Researcher: The target is a DUF309 domain-containing protein from Cyanophyceae, and the site is a mostly helical surface mixing charged, aromatic and aliphatic side chains. The binder is a nanobody.

Target sequence: MLPDHLSSDDWPPAFWLGVEQFNQQEFYACHDTLEAIWLEAADPQRTFYQGILQIAVALYHLSNHNWQGAVTLLGEGLHRLSHYPNDYANLDLDRFREDCYTLLQALQPLGPDTLAGWLPQWQATHPLPRLVTASPGQPC

Starting nanobody: QVQLQESGGGLVQPGGSLRLSCAASGDTSSISRMGWYRQSPGKQRELVATIKSDGSTKHVYSVKGRFTISRENAKNAWYLQMNSLKPEDTGVYYCHAISLIPSESWGQGTQVTVSS

The two are predicted to dock like this:
Amino acid sequence: MLPDHLSSDDWPPAFWLGVEQFNQQEFYACHDTLEAIWLEAADPQRTFYQGILQIAVALYHLSNHNWQGAVTLLGEGLHRLSHYPNDYANLDLDRFREDCYTLLQALQPLGPDTLAGWLPQWQATHPLPRLVTASPGQPC
Amino acid sequence: QVQLQESGGGLVQPGGSLRLSCAASGDTSSISRMGWYRQSPGKQRELVATIKSDGSTKHVYSVKGRFTISRENAKNAWYLQMNSLKPEDTGVYYCHAISLIPSESWGQGTQVTVSS
Repeated sequence: MLPDHLSSDDWPPAFWLGVEQFNQQEFYACHDTLEAIWLEAADPQRTFYQGILQIAVALYHLSNHNWQGAVTLLGEGLHRLSHYPNDYANLDLDRFREDCYTLLQALQPLGPDTLAGWLPQWQATHPLPRLVTASPGQPC
Repeated sequence: QVQLQESGGGLVQPGGSLRLSCAASGDTSSISRMGWYRQSPGKQRELVATIKSDGSTKHVYSVKGRFTISRENAKNAWYLQMNSLKPEDTGVYYCHAISLIPSESWGQGTQVTVSS
């Protein structure tokens, strides 16, 4: 019996570095870290990495007031992540997707000229999405 | 939209060499990374080598020391020099480009066959 080289519990160390970078809002560094493992990954992990990557780049664009980049990549990343279980990679992916979707809904009506004025007010009451561990014992 | 076209594939004996070329056209100004992937029958497409716009390269372990990726910055062209070819290198080789994630582009593929 051959071992499974890429089970849901056998993630490369660089994936966890990328998660840490994401949660510290180091979105450009997160992008670089996850891109490196994404290039060599096979599905189902490859598309998962791409979804997280896209959201990291989206949040990078958000911080630079690039409305179109933020909306586009947030939507595309959410679409890719929609195919995964709520606790994939032992992360609370359900909460992450919900927080990203709430942000996307708030962004979509703004347009490029209103983002810079809007963002500080939004962030005062809405922390940026985070990748946190799933609750123990939850079924897939 | 970026279009990629590979050339240089073919039949070669074990120990031989081939040089693959990829030409990019279309909206090429934002390409940040180029790569070569390959697909053997019955397997998923796998990375072979990649090169960033700053010239830094990465080669997967199975080809390190035998294959070299390079880029001609002025021509929007990338190359894979393949030396000491083995039957295990047989497959369809795809050119790959990344333009400001999420935009990735693929060529149509070029066949490389290593056999006596």

How do they meet?

Modeller: All structures and outcomes here come from computation, with nothing measured experimentally. Numbering is sequential along each chain and follows no antibody scheme.

The nanobody's Arg33 in CDR1, Lys58 in CDR2 and Glu104 in CDR3 form salt bridges with target Glu35, Glu40 and Arg46, respectively. Framework Tyr37 and Leu47 meet the region around target Leu39. In CDR3, Ile98 rests on target Trp38, and Pro102 on target Gln54 and Leu73. Each variant is compared with its parent, the best design so far.

Researcher: What does p.Glu104Ile do to the nanobody?

Modeller: It is predicted to be very harmful. Glu104 lies against target Trp38 while pairing with Arg46, and the variant has no reliable binding pose. Isoleucine offers a nonpolar surface but no charge, so the missing salt bridge is a likely cause.

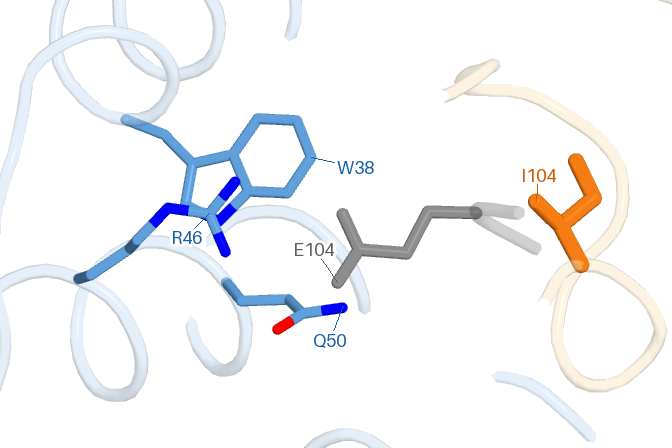
The p.Glu104Ile variant is overlaid on the parent's pose near target Trp38, Arg46 and Gln50, with the old side chain gray, the new orange and target residues blue. Here and below, any dashes link polar atoms that lie close in one sampled model; the text counts only contacts that most of the models share.

Researcher: And p.Lys58Tyr/p.Glu104Ala?

Modeller: This is expected to be a much weaker binder. It removes the charged partners of both target Glu40 and Arg46, and cannot be placed with confidence. The two effects are not separated here.

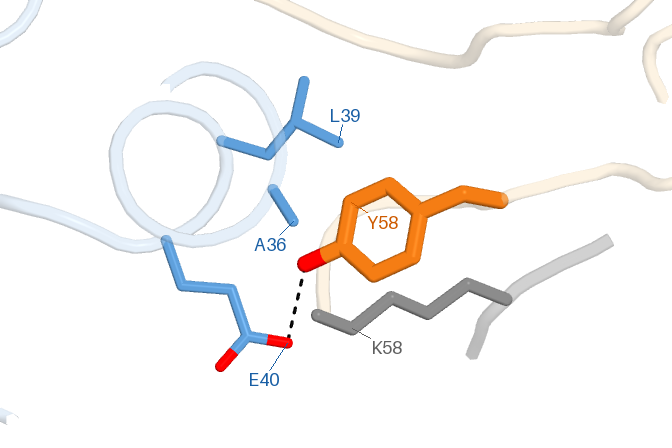
The p.Lys58Tyr change is shown beside target Ala36, Leu39 and Glu40.

Researcher: What about p.Thr50Leu/p.Ile101Leu, in CDR2 and CDR3?

Modeller: The pair is predicted to be harmful. In the parent, Thr50 only grazes target Leu39, as Ile101 does Val57 and Leu73. The variant's pose is uncertain, and those faint contacts do not explain why.

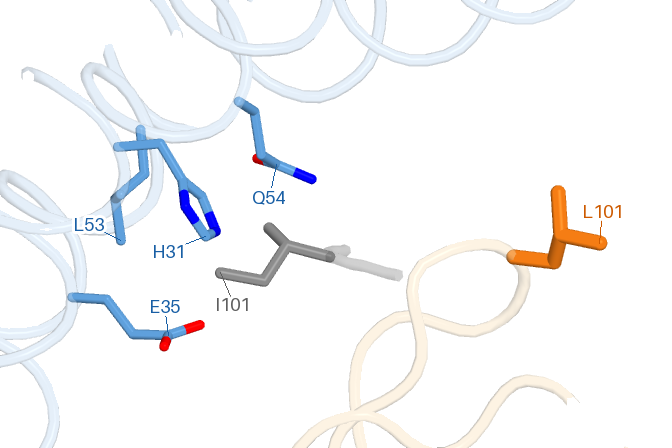
The p.Ile101Leu change is overlaid on the parent's pose near target His31, Glu35, Leu53 and Gln54.

Researcher: How does p.Ile101Thr fare alone?

Modeller: It is predicted to be harmless but brings no gain, so the parent stays. Threonine brushes target Gln54 and Leu73 where isoleucine brushes Val57 and Leu73. Neither seems to contribute much.

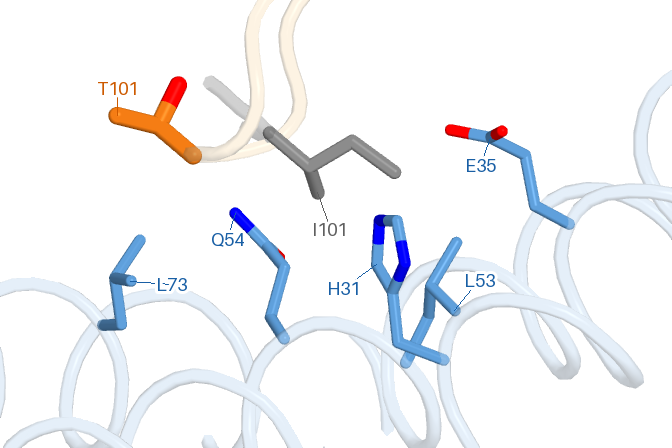
Target His31, Glu35, Leu53, Gln54 and Leu73 are drawn around p.Ile101Thr.

Researcher: And p.Glu104Gly?

Modeller: A much weaker binder is expected. Glycine has no side chain to cover target Trp38 or pair with Arg46, and no dependable pose emerges. It may also loosen CDR3.

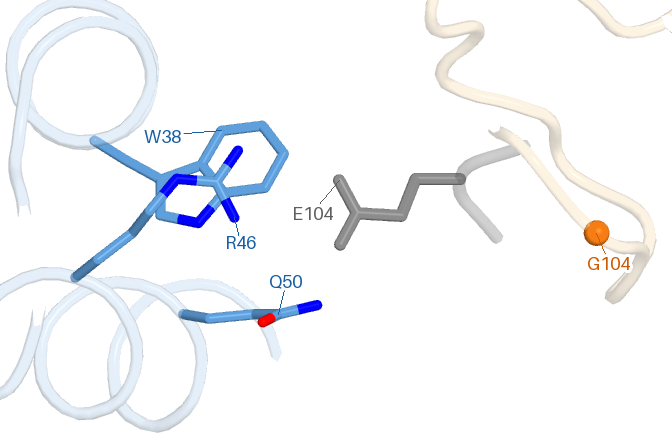
The p.Glu104Gly variant is overlaid on the parent's pose beside target Trp38, Arg46 and Gln50.

Researcher: What happens with p.Lys58Ile/p.His96Tyr?

Modeller: Together they are predicted to be very harmful. Isoleucine cannot replace the salt bridge to target Glu40, while tyrosine enlarges a CDR3 residue that only skims target Trp38 and Leu39. The variant has no trustworthy pose, and either change could be responsible.

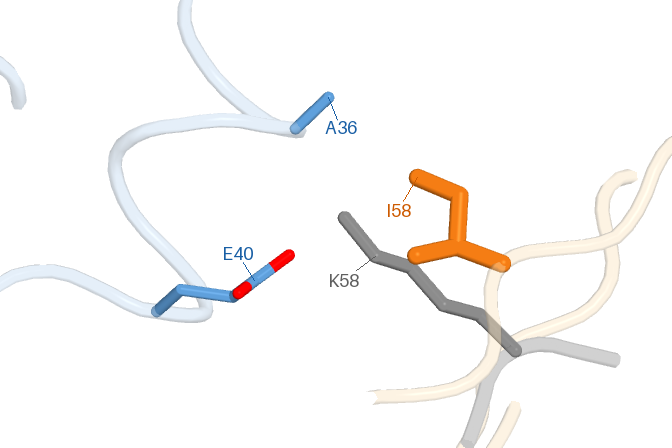
The p.Lys58Ile change appears with target Ala36 and Glu40.

Researcher: And p.Lys58Tyr/p.Glu104Trp?

Modeller: This variant is expected to be a far weaker binder. The charges facing target Glu40 and Arg46 are gone, and its placement is unreliable. An aromatic ring near target Trp38 apparently does not compensate.

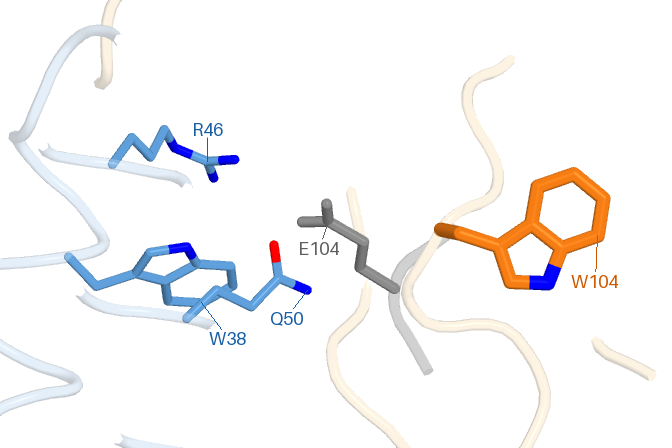
The p.Glu104Trp change is overlaid on the parent's pose near target Trp38, Arg46 and Gln50.

Researcher: What about p.Leu100Phe/p.Ile101Gln, both in CDR3?

Modeller: It is expected to be a much stronger binder and becomes the parent. Leu100 has no consistent target contact, whereas Phe100 nestles against target Tyr28, His31, Val57 and Tyr60. Gln101 replaces isoleucine's glancing contacts with a hydrogen bond to target His61 and packing against Leu73. A ring plausibly suits that largely aromatic patch, and glutamine offers a polar tip on a nonpolar stem, but neither change can take the credit alone.

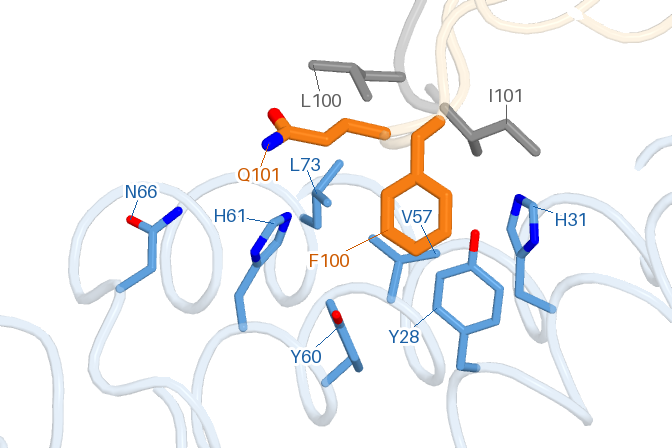
The p.Leu100Phe/p.Ile101Gln changes are shown with target Tyr28, His31, Val57, Tyr60, His61 and Leu73.

Researcher: On that parent, what does p.Arg33Leu/p.Glu104Asp do?

Modeller: It is predicted to be very harmful. Leucine cannot form Arg33's salt bridge with target Glu35. Aspartate keeps Glu104's charge but is one carbon shorter, perhaps too short to lie on target Trp38 and reach Arg46. With no reliable pose and both positions changed, that remains an inference.

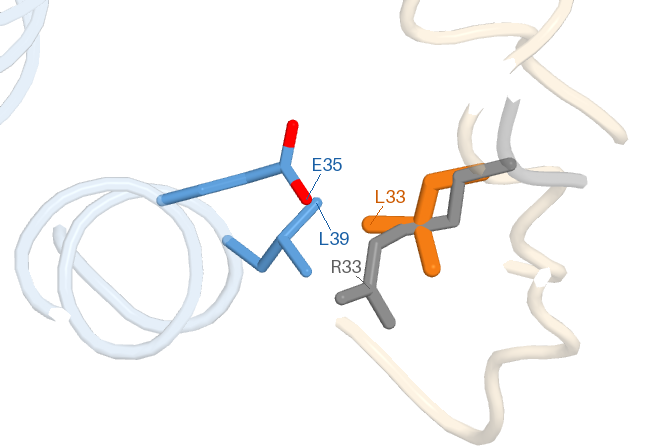
The p.Arg33Leu change is overlaid on the parent's pose beside target Glu35 and Leu39.

Researcher: And p.Pro102Asn?

Modeller: This is predicted to be harmless, and the parent stays. Pro102 now rests on target Leu53 and Gln54. Asparagine lies against target Trp38 and Leu53, hydrogen-bonds to His31 and Glu35, and makes a backbone hydrogen bond to Gln50. Binder Gln101 also gains a backbone bond to target Gln54. However, binder Phe100 loses its packing against target Tyr28 and His31, as does binder Ile98 against Glu35, so gains and losses may cancel.

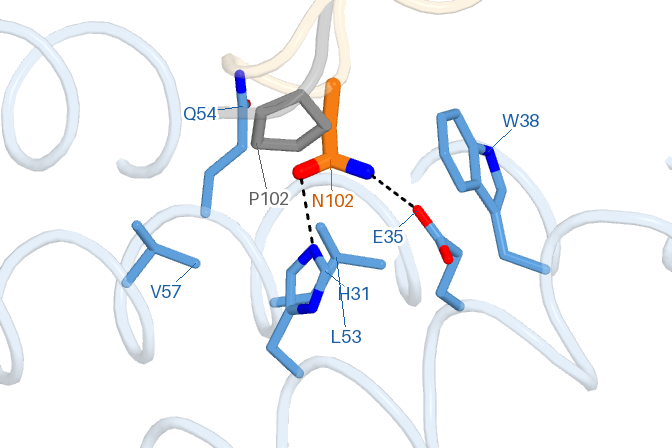
Target His31, Glu35, Trp38, Leu53 and Gln54 are drawn around p.Pro102Asn.

Researcher: How about p.Pro102Ala?

Modeller: Alanine is predicted to be helpful and is carried forward. It trades proline's contact with target Gln54 for Trp38, keeps Leu53, and adds a backbone hydrogen bond to Gln50. Replacing proline frees a backbone NH, which may explain why both alanine and asparagine make that bond. The smaller alanine probably disturbs its neighbours less.

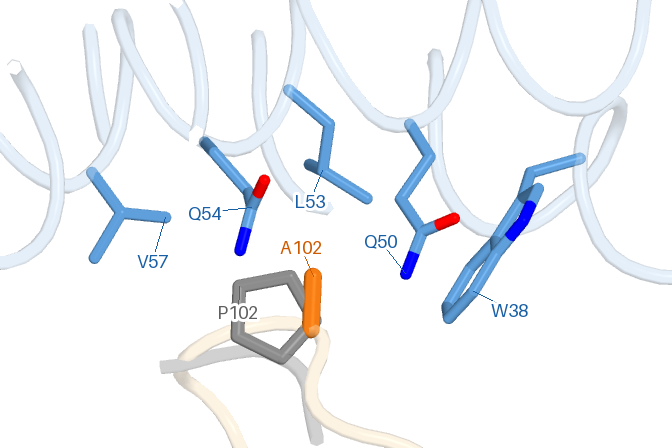
The p.Pro102Ala change appears with target Trp38, Gln50, Leu53, Gln54 and Val57.

Researcher: What comes of p.Ile98Met/p.Glu104Val?

Modeller: The result is expected to be a much weaker binder. In the parent, Ile98 sits against target Glu35 and Trp38, but the variant cannot be positioned reliably. Valine's inability to pair with target Arg46 could be enough, so methionine's own effect is unknown.

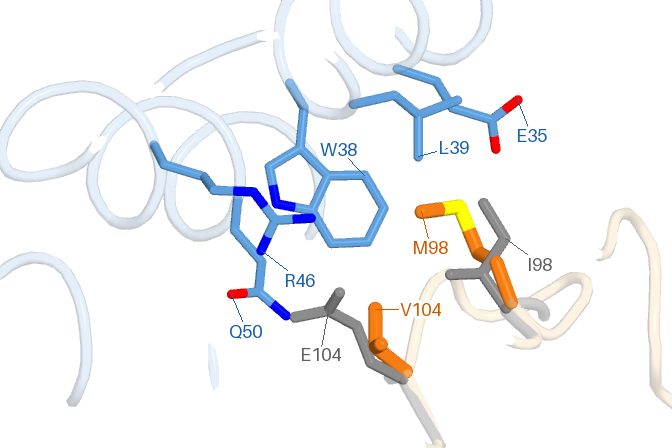
The p.Ile98Met/p.Glu104Val variant is overlaid on the parent's pose near target Glu35, Trp38, Leu39 and Arg46.

Researcher: And p.Lys58Tyr/p.Ser103Arg?

Modeller: A stronger binder is expected, and this becomes the parent. Tyr58 replaces the salt bridge to target Glu40 with a hydrogen bond and packing. In CDR3, Ser103 has no lasting contact, while Arg103 forms a salt bridge with target Glu76. Binder Ile98 also gains contact with target Leu39. Neither change is isolated, but tyrosine is tolerated here, suggesting that its earlier pairings suffer mainly from losing Glu104.

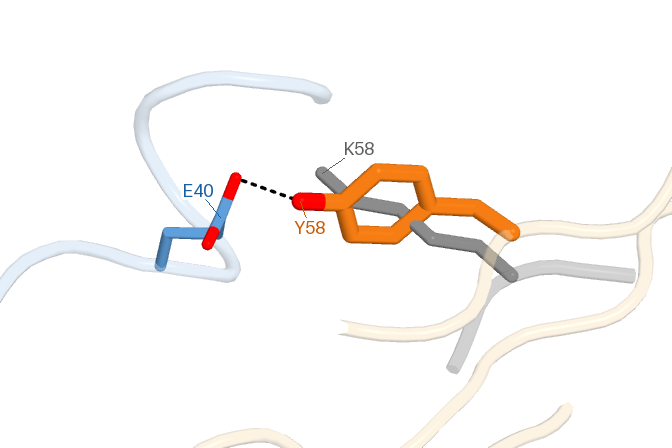
The p.Lys58Tyr change is shown beside target Glu40.

Researcher: What does p.Phe100Asp do?

Modeller: It is predicted to be harmful. Phe100 fits against target Tyr28, His31, Val57 and Tyr60, with a backbone hydrogen bond to His31. Aspartate merely grazes His31 and Val57, and is probably too small and polar for this patch.

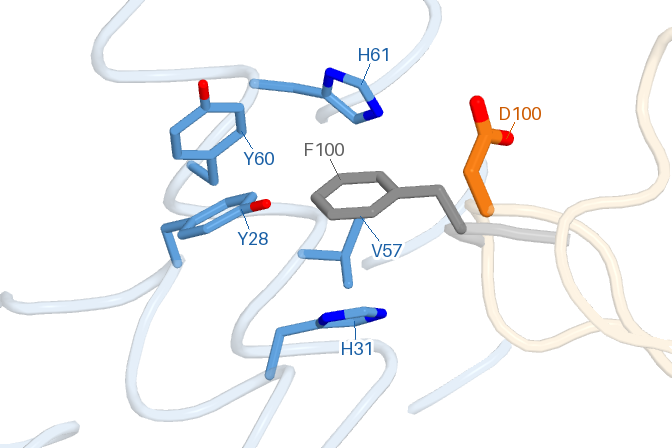
Target Tyr28, His31, Val57, Tyr60 and His61 are drawn around p.Phe100Asp.

Researcher: And p.Ser32Glu/p.Phe100Asn?

Modeller: That is expected to be a far weaker binder. Of the ring's contacts, Asn100 keeps only a light touch on target Val57. In CDR1, Ser32 just reaches target Glu35, so glutamate brings like charges together. Binder Ile98 also loses its packing against Glu35, although binder Tyr37 gains packing against target Arg46. Repulsion may add to the cost of losing the ring.

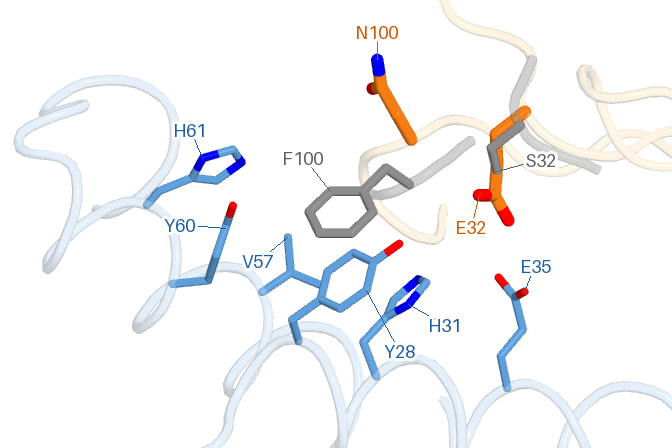
The p.Ser32Glu/p.Phe100Asn changes appear with target Tyr28, His31, Glu35, Val57 and Tyr60.

Researcher: What about p.Phe100Leu/p.Gln101Gly?

Modeller: The combination is predicted to be very harmful. Leucine still meets target Tyr28, His31 and Val57, but loses Tyr60 and the backbone bond to His31. Glycine retains the backbone bond to target Gln54 while giving up His61 and Leu73. Elsewhere, binder His96 gains packing against target Trp38, and binder Ile98 loses target Leu39. The side chains lost at 100 and 101 probably matter, in unknown proportions.

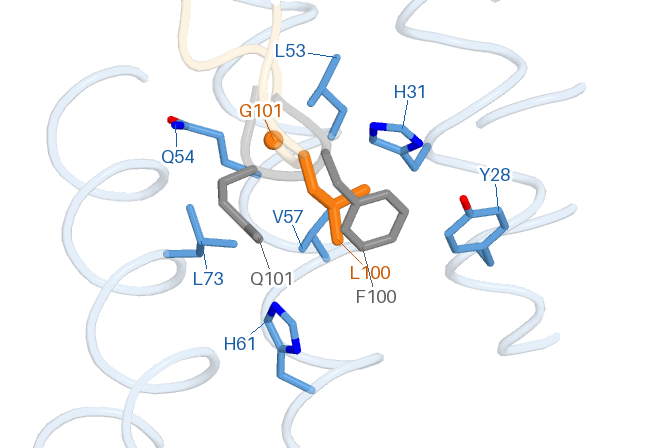
The p.Phe100Leu/p.Gln101Gly changes are shown with target Tyr28, His31, Gln54, Val57, His61 and Leu73.

Researcher: And p.Arg33Thr?

Modeller: It is predicted to be harmless, and the parent is kept. Threonine only skims target Glu35 and Leu39, where arginine makes a salt bridge and packs. That bridge therefore seems dispensable in this parent, which casts suspicion on aspartate in the earlier p.Arg33Leu/p.Glu104Asp.

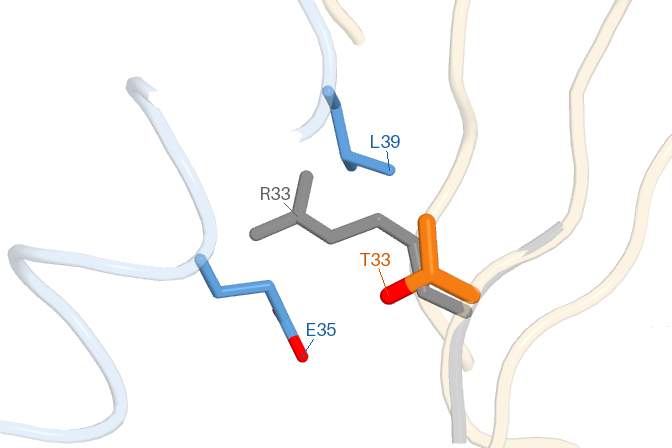
The p.Arg33Thr change appears beside target Glu35 and Leu39.

Researcher: Which design is best overall?

Modeller: The one carrying p.Lys58Tyr/p.Leu100Phe/p.Ile101Gln/p.Pro102Ala/p.Ser103Arg. It is expected to be a much stronger binder than the start, and its interface is predicted with confidence.

Final sequence: QVQLQESGGGLVQPGGSLRLSCAASGDTSSISRMGWYRQSPGKQRELVATIKSDGSTYHVYSVKGRFTISRENAKNAWYLQMNSLKPEDTGVYYCHAISFQARESWGQGTQVTVSS

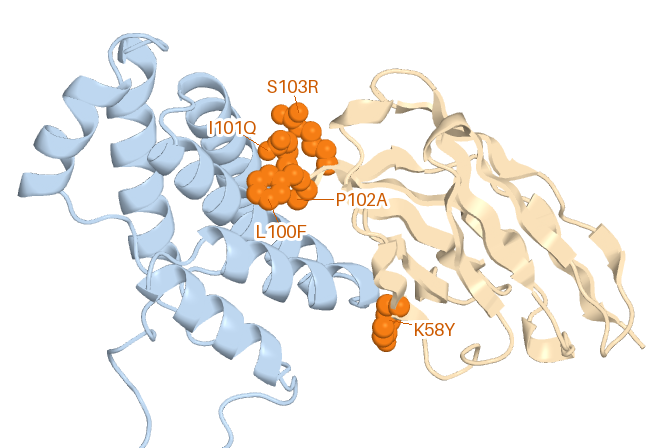
The whole final complex shows the target in pale blue and the binder in pale orange, with side chains that differ from the start as orange spheres.

Researcher: So what does this target want from a binder?

Modeller: The predictions favor an interface carried largely by CDR3. They favor glutamate at binder 104, against target Trp38 and Arg46, and an aromatic ring at 100 for the patch of target Tyr28, His31, Val57 and Tyr60. At 102, a small residue such as alanine fits by target Trp38 and Leu53 and allows a backbone bond to Gln50.

Glutamine at 101 for target His61 and Leu73, arginine at 103 for target Glu76, and tyrosine at 58 for target Glu40 are favored too, though only as members of pairs. Binder Tyr37, Leu47 and Ile98 supply contacts around target Leu39, but their individual worth is untested, while position 33 tolerates threonine.

The predictions argue against small polar residues at 100 and, more tentatively, a negative charge at 32 beside target Glu35. Above all, they favor keeping Glu104, since every variant without it is expected to be a much weaker binder.